A binder for this SMI1/KNR4 family protein from Actinomycetes faces a mixed surface. The site is built largely of loops, where acidic side chains lie among arginines, exposed backbone and a few hydrophobic groups. Any polar group that the binder covers gives up its water and needs a partner in return. Nothing here has been assayed: all structures and effects on binding are a model's predictions.

The target sequence is MSDAYSPIPELNLLKGFQDRSADFFSPGFELREYGKGVAWSDDEAPEFDARIISFARATVSGSSYALWRYDDDADLSALPVIFFGDEGDLYVAAHDLRDLFHELAQDDPDDIAPDRRSYIETRRAYKVWLESTFGPVPPERERGPMAEYGWRFADWLTAVGMEDAAEIVVDNLEAMGIDRP

The starting design, a 93-residue minibinder, is RRRRLIRVYIKIRDDGSLELVAAKLEGGELEVKRDDDNPRSIELVASFDDDEVEIELEYDDDELKVDVDSDDFDVKVARHDDKVEVIVRKKRR

The two are predicted to dock like this:
């Protein structure tokens, strides 16, 4: 794979599936150029840019998914996934890429356009491909991604000078009833 | 409960026709109206409770035109390449 899409095998496998798909396999989701920065605000700190690795559009309107490289030595495939909302929402969306891929499979659209056979087939093919490639859905974790990473992420955002972003994450943590560890 | 929101996903096909691919409805209803003679146009009627908004999209010459007439709704249309997302939200009071 001399011309791999990314250094992360999980993303390369999904890229291959996406390239074979005629329609959305998850509405609004599309892999974009790996490692291109997230344009969250005009005054992003260099430390923020260095540790946020964008890889996908989450909505056509411009929300995105990115990996948080909280540790220089962390396995990239095990990094938490951050949701950067185009209307300002911000939270830890998944424990890692495989967790995200399963969440994309769970997020079924309403059945308002049943005659779109290509989309229905693409959606089913995604679910089959996911299980074939990564195995069955793993056991549910005791803690969600916000419970595991949310306060650490908020504290890191504060430490790198992204206080407004940290506040959004804290608001989400409090709304979810997640206390500081 | 806080999200009274409709998202509609539309693809612009190679021949310029507009195809509704998927929709996510949170507290609202959606009707899709098509004219068989005009595949480059799609009309959406979104409603929340007793209020509704009519949204017409038309694709012509690499341009997506949007016609919306409502004071009670926020309607956003986003496009990236051949992918279109229509977001409908009832305005808060």
């Amino acid at each position: 794979m001399s011309d791999a899409y990314s250094p992360i095998p999980e993303l390369n496998l999904l890229k291959g599936f996406q390239d074979r798909s005629a329609d959305f396999f998850s509405p609004g989701f599309e892999l974009r150029e790996y490692g291109k920065g997230v344009a969250w605000s005009d005054d992003e700190a260099p430390e923020f840019d260095a540790r946020i690795i964008s890889f996908a559009r989450a909505t056509v309107s411009g929300s995105s998914y990115a990996l948080w490289r909280y540790d220089d030595d962390a396995d990239l495939s095990a990094l938490p996934v951050i949701f950067f909302g185009d209307e300002g929402d911000l939270y830890v969306a998944a424990h890692d890429l495989r967790d995200l891929f399963h969440e994309l499979a769970q997020d079924d659209p309403d059945d308002i356009a049943p005659d779109r056979r290509s989309y229905i087939e693409t959606r089913r093919a995604y679910k089959v491909w996911l299980e074939s490639t990564f195995g069955p859905v793993p056991p549910e974790r005791e803690r969600g991604p916000m419970a595991e990473y949310g306060w650490r992420f908020a504290d890191w955002l504060t430490a790198v000078g992204m206080e407004d972003a940290a506040e959004i994450v804290v608001d989400n943590l409090e709304a979810m009833g997640i206390d500081r560890p | 409960r806080r999200r009274r929101l409709i998202r509609v996903y539309i693809k612009i096909r190679d021949d310029g026709s507009l195809e509704l691919v998927a929709a996510k409805l949170e507290g609202g209803e959606l009707e899709v109206k098509r004219d068989d003679d005009n595949p480059r146009s799609i009309e959406l009627v979104a409603s929340f409770d007793d209020d509704e908004v009519e949204i017409e999209l038309e694709y012509d010459d690499d341009e997506l035109k949007v016609d919306v007439d409502s004071d009670d709704f926020d309607v956003k249309v986003a496009r990236h390449d051949d992918k279109v997302e229509v977001i409908v939200r009832k305005k808060r009071r």

The first candidate puts histidine in place of the binder's Lys83, which rests against target Phe24 and forms a salt bridge with target Glu30. The mutation is computed to be strongly unfavorable. No reliable binding pose emerges, so the cause is uncertain, though histidine lacks both the reach and the dependable charge of lysine.

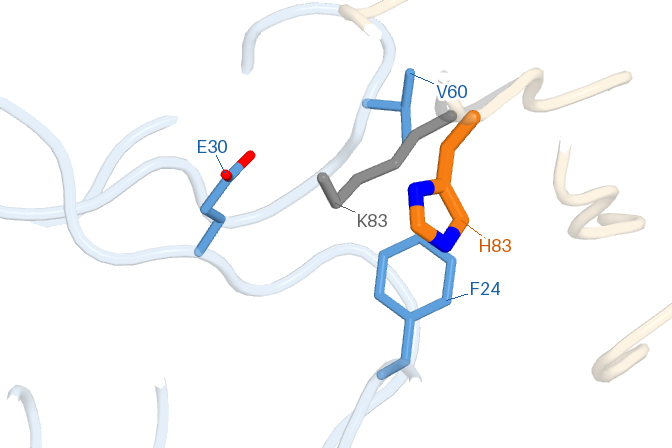
Histidine in place of Lys83, overlaid on the earlier pose, with the old side chain gray, the new one orange, and target Phe24, Glu30 and Val60 blue. Throughout, dashed lines are the polar contacts of just the one model drawn; the text goes by what most predictions agree on, which may be fewer bonds.

The next has threonine in place of Glu85. This glutamate lies against target Val60 and hydrogen-bonds to the backbone of Val60 and Ser61, as well as to the serine side chain. The modelled interface deteriorates. The binder shifts and threonine only grazes the loop, probably because it is too short to make the same bonds.

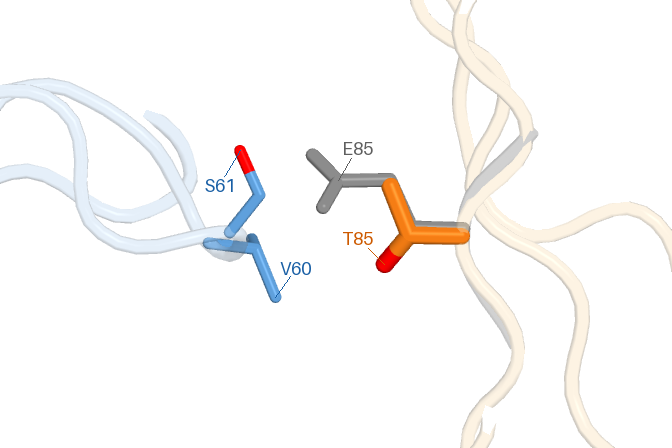
Threonine in place of Glu85 near target Val60 and Ser61, with the old binder overlaid on the new pose.

Consider tryptophan in place of Tyr9, whose ring sits against target Phe24, Pro27, Gly28 and Val60. This candidate underperforms in silico. Tryptophan keeps the other contacts but loses Val60, while binder Lys24 leaves target Pro27. The larger ring may fit this patch less well.

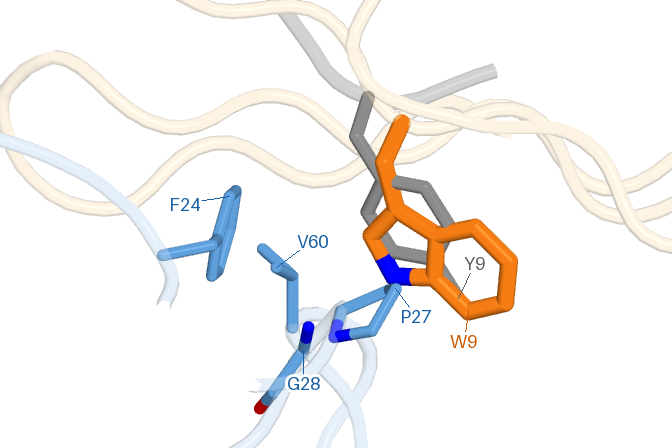
Tryptophan in place of Tyr9, with target Phe24, Pro27, Gly28 and Val60.

Another candidate combines isoleucine in place of that same Tyr9 with leucine in place of Val84, which has no lasting contact with the target. The pair is predicted to be harmful. Isoleucine misses target Gly28, leucine finds no partner, and the pose moves. A branched chain may substitute poorly for a flat ring, but the two effects cannot be separated.

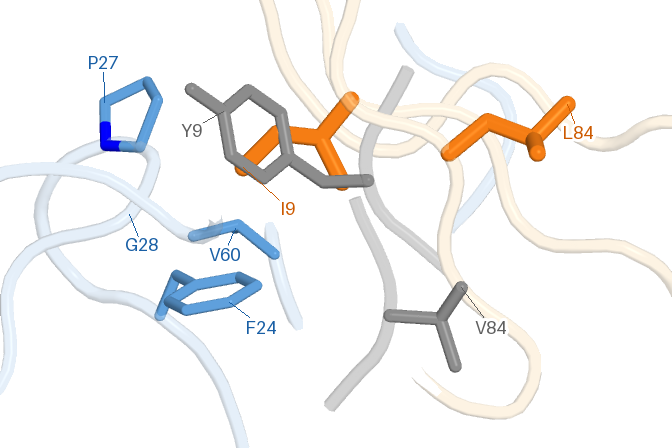
The candidate with isoleucine in place of Tyr9 and leucine in place of Val84, showing target Phe24, Pro27, Gly28 and Val60.

On the binder's seventh strand, aspartate goes in place of His80, which leans on target Arg57. The modelled interface improves, and this candidate becomes the working design. Asp80 forms salt bridges with target Arg32 and Arg57, which apparently outweigh the repulsion from nearby target Glu30.

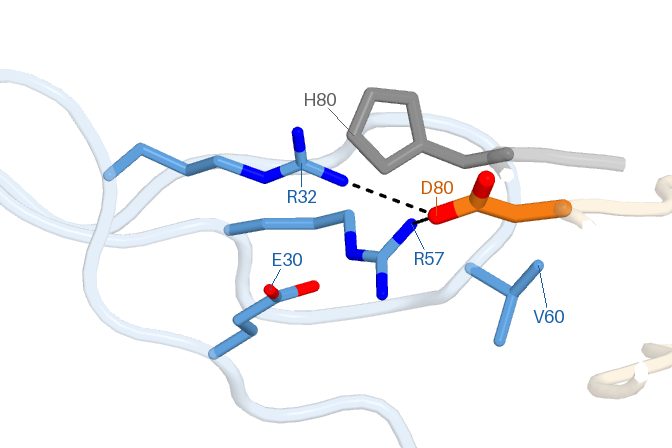
Aspartate in place of His80, with target Glu30, Arg32, Arg57 and Val60.

Now glutamine is tried in place of Glu85, the hydrogen-bonding partner of target Val60 and Ser61. It is computed to be highly unfavorable. Glutamine still bonds to Ser61 but loses Val60, and as the pose shifts, binder Arg7 parts from target Ser61 and Asp86. Since the side chains are nearly equal in size, the loop probably prefers a charged carboxylate, which can accept hydrogen bonds at both oxygens.

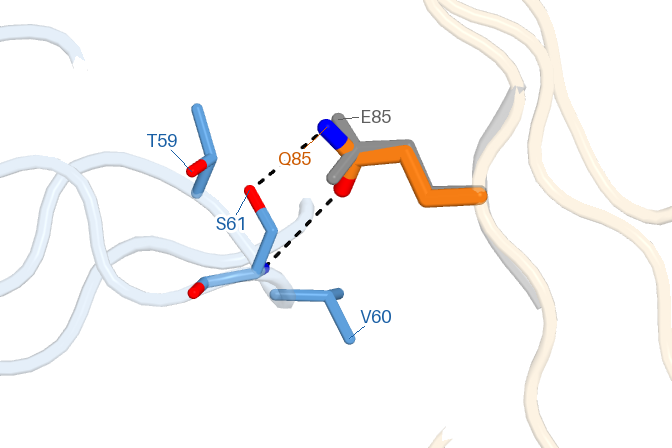
Glutamine in place of Glu85 near target Thr59, Val60 and Ser61, with the old binder overlaid on the new pose.

The following candidate has serine in place of Ala23, which touches target Ile112, and leucine in place of Lys83, which in the working design contacts target Phe24 and lies near the like charge of target Arg57. The pair is predicted to be harmless but offers no clear gain, so it is not kept. Serine adds a hydrogen bond to the Ile112 backbone, and leucine meets Phe24 and Val60. Position 83 thus seems able to do without a positive charge, at least in this combination.

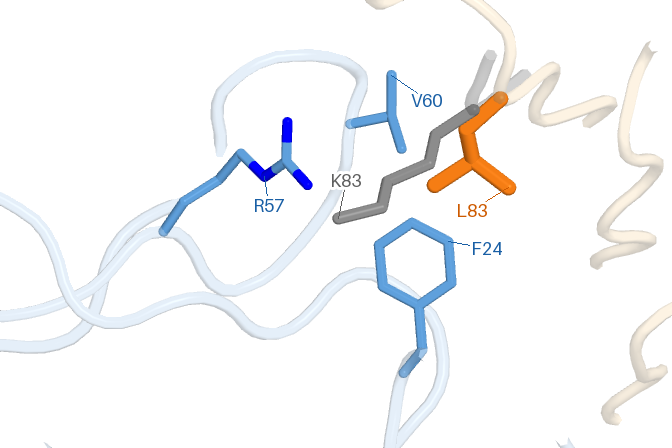
Leucine in place of Lys83, with target Phe24, Arg57 and Val60.

With isoleucine in place of Glu85, a hydrocarbon replaces the group bonded to target Val60 and Ser61. The candidate underperforms badly in silico, and the model cannot place it with confidence. Isoleucine's side chain makes no hydrogen bonds, so it would presumably leave the loop's polar groups unsatisfied.

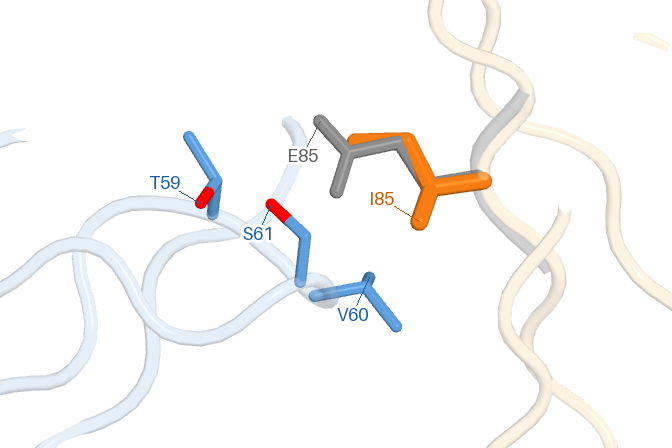
Isoleucine in place of Glu85, overlaid on the earlier pose beside target Thr59, Val60 and Ser61.

Glutamine in place of Glu85 is then paired with glutamate in place of Arg89, which bonds to both the backbone and the carboxylate of target Glu87. The modelled interface deteriorates sharply. Gln85 retains a hydrogen bond to the backbone of target Ser61, while Glu89 has no stable partner. An acid facing Glu87 is plausibly repelled, but the glutamine alone already carries a large predicted cost.

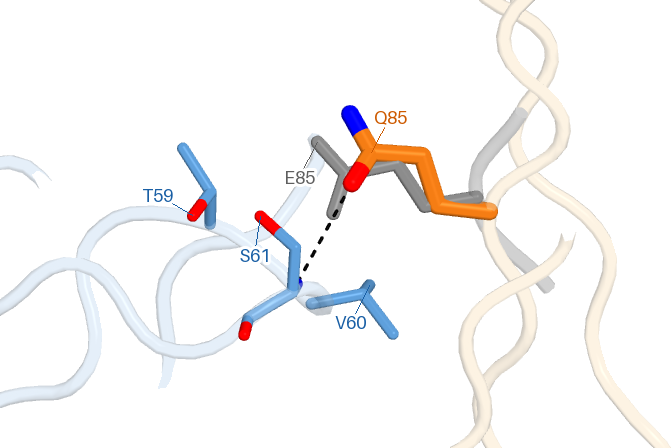
Glutamine in place of Glu85, with target Thr59, Val60 and Ser61.

Two acids enter together: glutamate in place of Tyr9, on the patch around target Pro27, and aspartate in place of Lys83, beside target Phe24. The result is computed to be very unfavorable, with no trustworthy pose. Either mutation could be responsible, since each brings a carboxylate to a largely nonpolar surface.

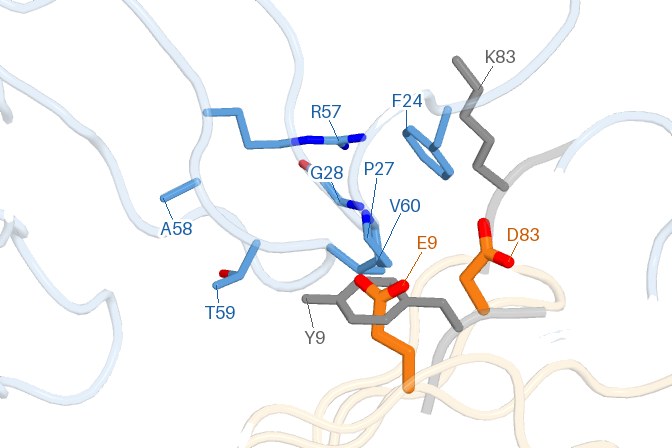
Glutamate in place of Tyr9 and aspartate in place of Lys83, with target Phe24, Pro27, Gly28, Arg57 and Val60.

On the second strand, serine in place of Glu19 accompanies lysine in place of Leu25. The glutamate touches target Asp115 and hydrogen-bonds to Arg117 and Ser118, while the leucine merely brushes target Asp110, Asp111 and Ile112. This candidate outperforms the working design in silico, and both mutations are carried forward. Ser19 hydrogen-bonds to target Arg116, and Lys25 pairs with Asp111. Together they make the strand less negative, which may suit this aspartate-rich loop.

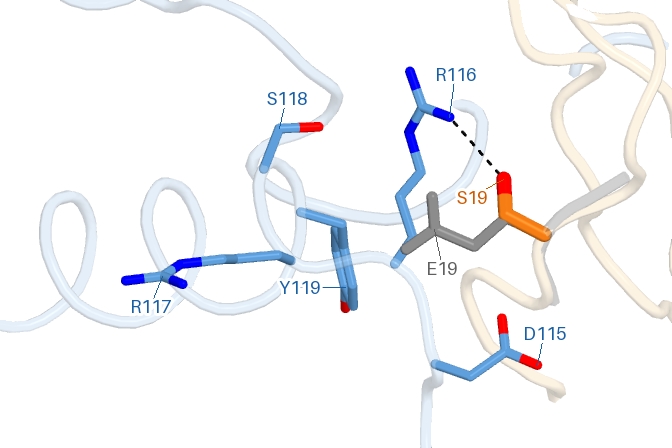
Serine in place of Glu19, with target residues Asp115 through Tyr119.

Next come leucine in place of Arg2, which has no regular target partner, and tyrosine in place of Arg13, which bonds to the backbone of target Asp115 near the like charge of Arg116. The combination is predicted to be harmful. Leucine reaches target Asn172 and tyrosine engages target Asp23 and Arg116, but binder Ser19 loses its hold on Arg116. That loss, or the removal of positive charge near an acidic target, may outweigh the gains.

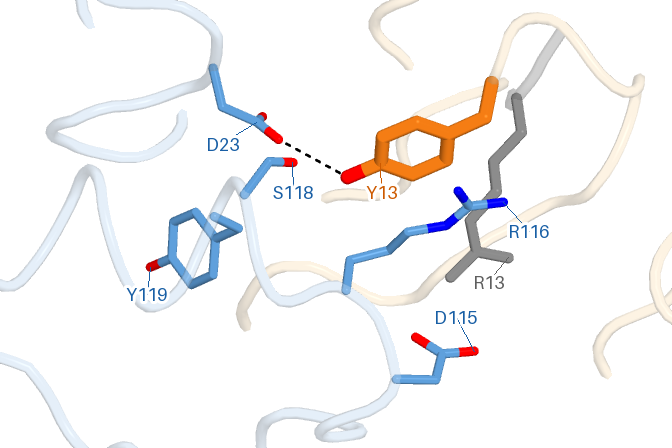
Tyrosine in place of Arg13, with target Asp23, Asp115, Arg116, Ser118 and Tyr119.

A further candidate has leucine in place of Arg1, now salt-bridged to target Asp171, and aspartate in place of Glu26, which sits near the like charge of target Asp89. The modelled interface deteriorates greatly. Leucine only skims target Ala175, and Asp26 makes no persistent contact. The lost salt bridge may contribute, though the contacts do not fully explain so large an effect.

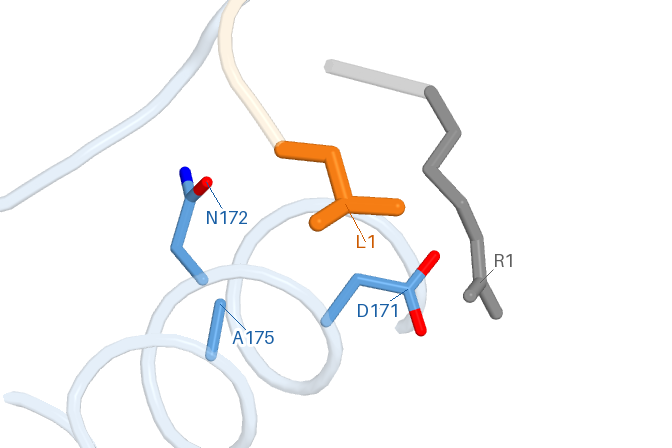
Leucine in place of Arg1 near target Asp171, Asn172 and Ala175, with the old binder overlaid on the new pose.

Tyrosine in place of Arg3, which lightly touches target Glu87 and Asp89, is combined with glutamate in place of Tyr9, now lying on target Pro27, Gly28 and Val60. This is predicted to be severely harmful, and no dependable pose is found. Both candidates containing Glu9 behave this way, which casts suspicion on it, although it is never tested alone.

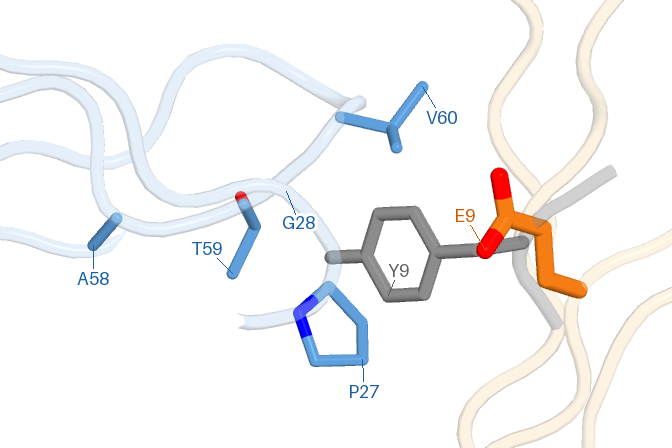
Glutamate in place of Tyr9, with target Pro27, Gly28, Ala58, Thr59 and Val60.

Histidine in place of that same Arg3 is tried with valine in place of Lys11. The lysine forms a salt bridge with target Asp23 and lies against target Phe24 and the similarly charged Arg116. The pair is computed to be favorable, and both mutations are kept. His3 hydrogen-bonds to the backbone of target Gly88 and to Asp89, while Val11 contacts Phe24 and Arg116 without charge repulsion. Either gain could compensate for the salt bridges lost at binder positions 1, 11 and 25.

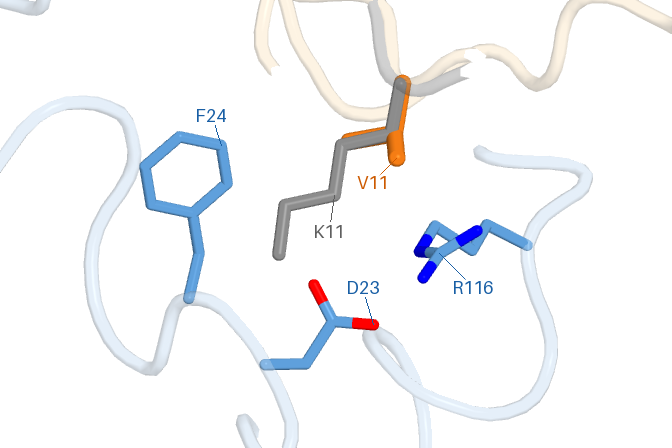
Valine in place of Lys11, with target Asp23, Phe24 and Arg116.

This working design is the best overall, with His3, Val11, Ser19, Lys25 and Asp80. It far outperforms the starting design in silico, and its interface is predicted with confidence.

Its sequence is RRHRLIRVYIVIRDDGSLSLVAAKKEGGELEVKRDDDNPRSIELVASFDDDEVEIELEYDDDELKVDVDSDDFDVKVARDDDKVEVIVRKKRR

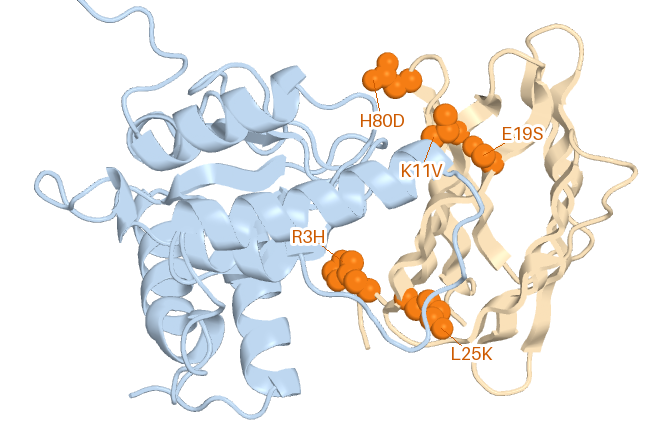
The final complex, with the target pale blue, the binder pale orange, and side chains that differ from the start as orange spheres.

The predictions favor glutamate at binder position 85 for the target's Val60 and Ser61 loop, tyrosine at 9 against Pro27, Gly28 and Val60, and aspartate at 80 facing Arg32 and Arg57. Beside target Phe24, position 83 accepts lysine and apparently leucine. On the evidence of paired mutations, they also favor histidine at 3 near target Gly88 and Asp89, valine at 11 and serine at 19 beside Arg116, and lysine at 25 along the acidic loop. They argue against shortening or neutralizing Glu85, replacing Tyr9 with a bulkier ring, or putting histidine at 83, and, less directly, against placing acids on the target's nonpolar patch or stripping arginines from positions near its carboxylates without supplying another bonding partner.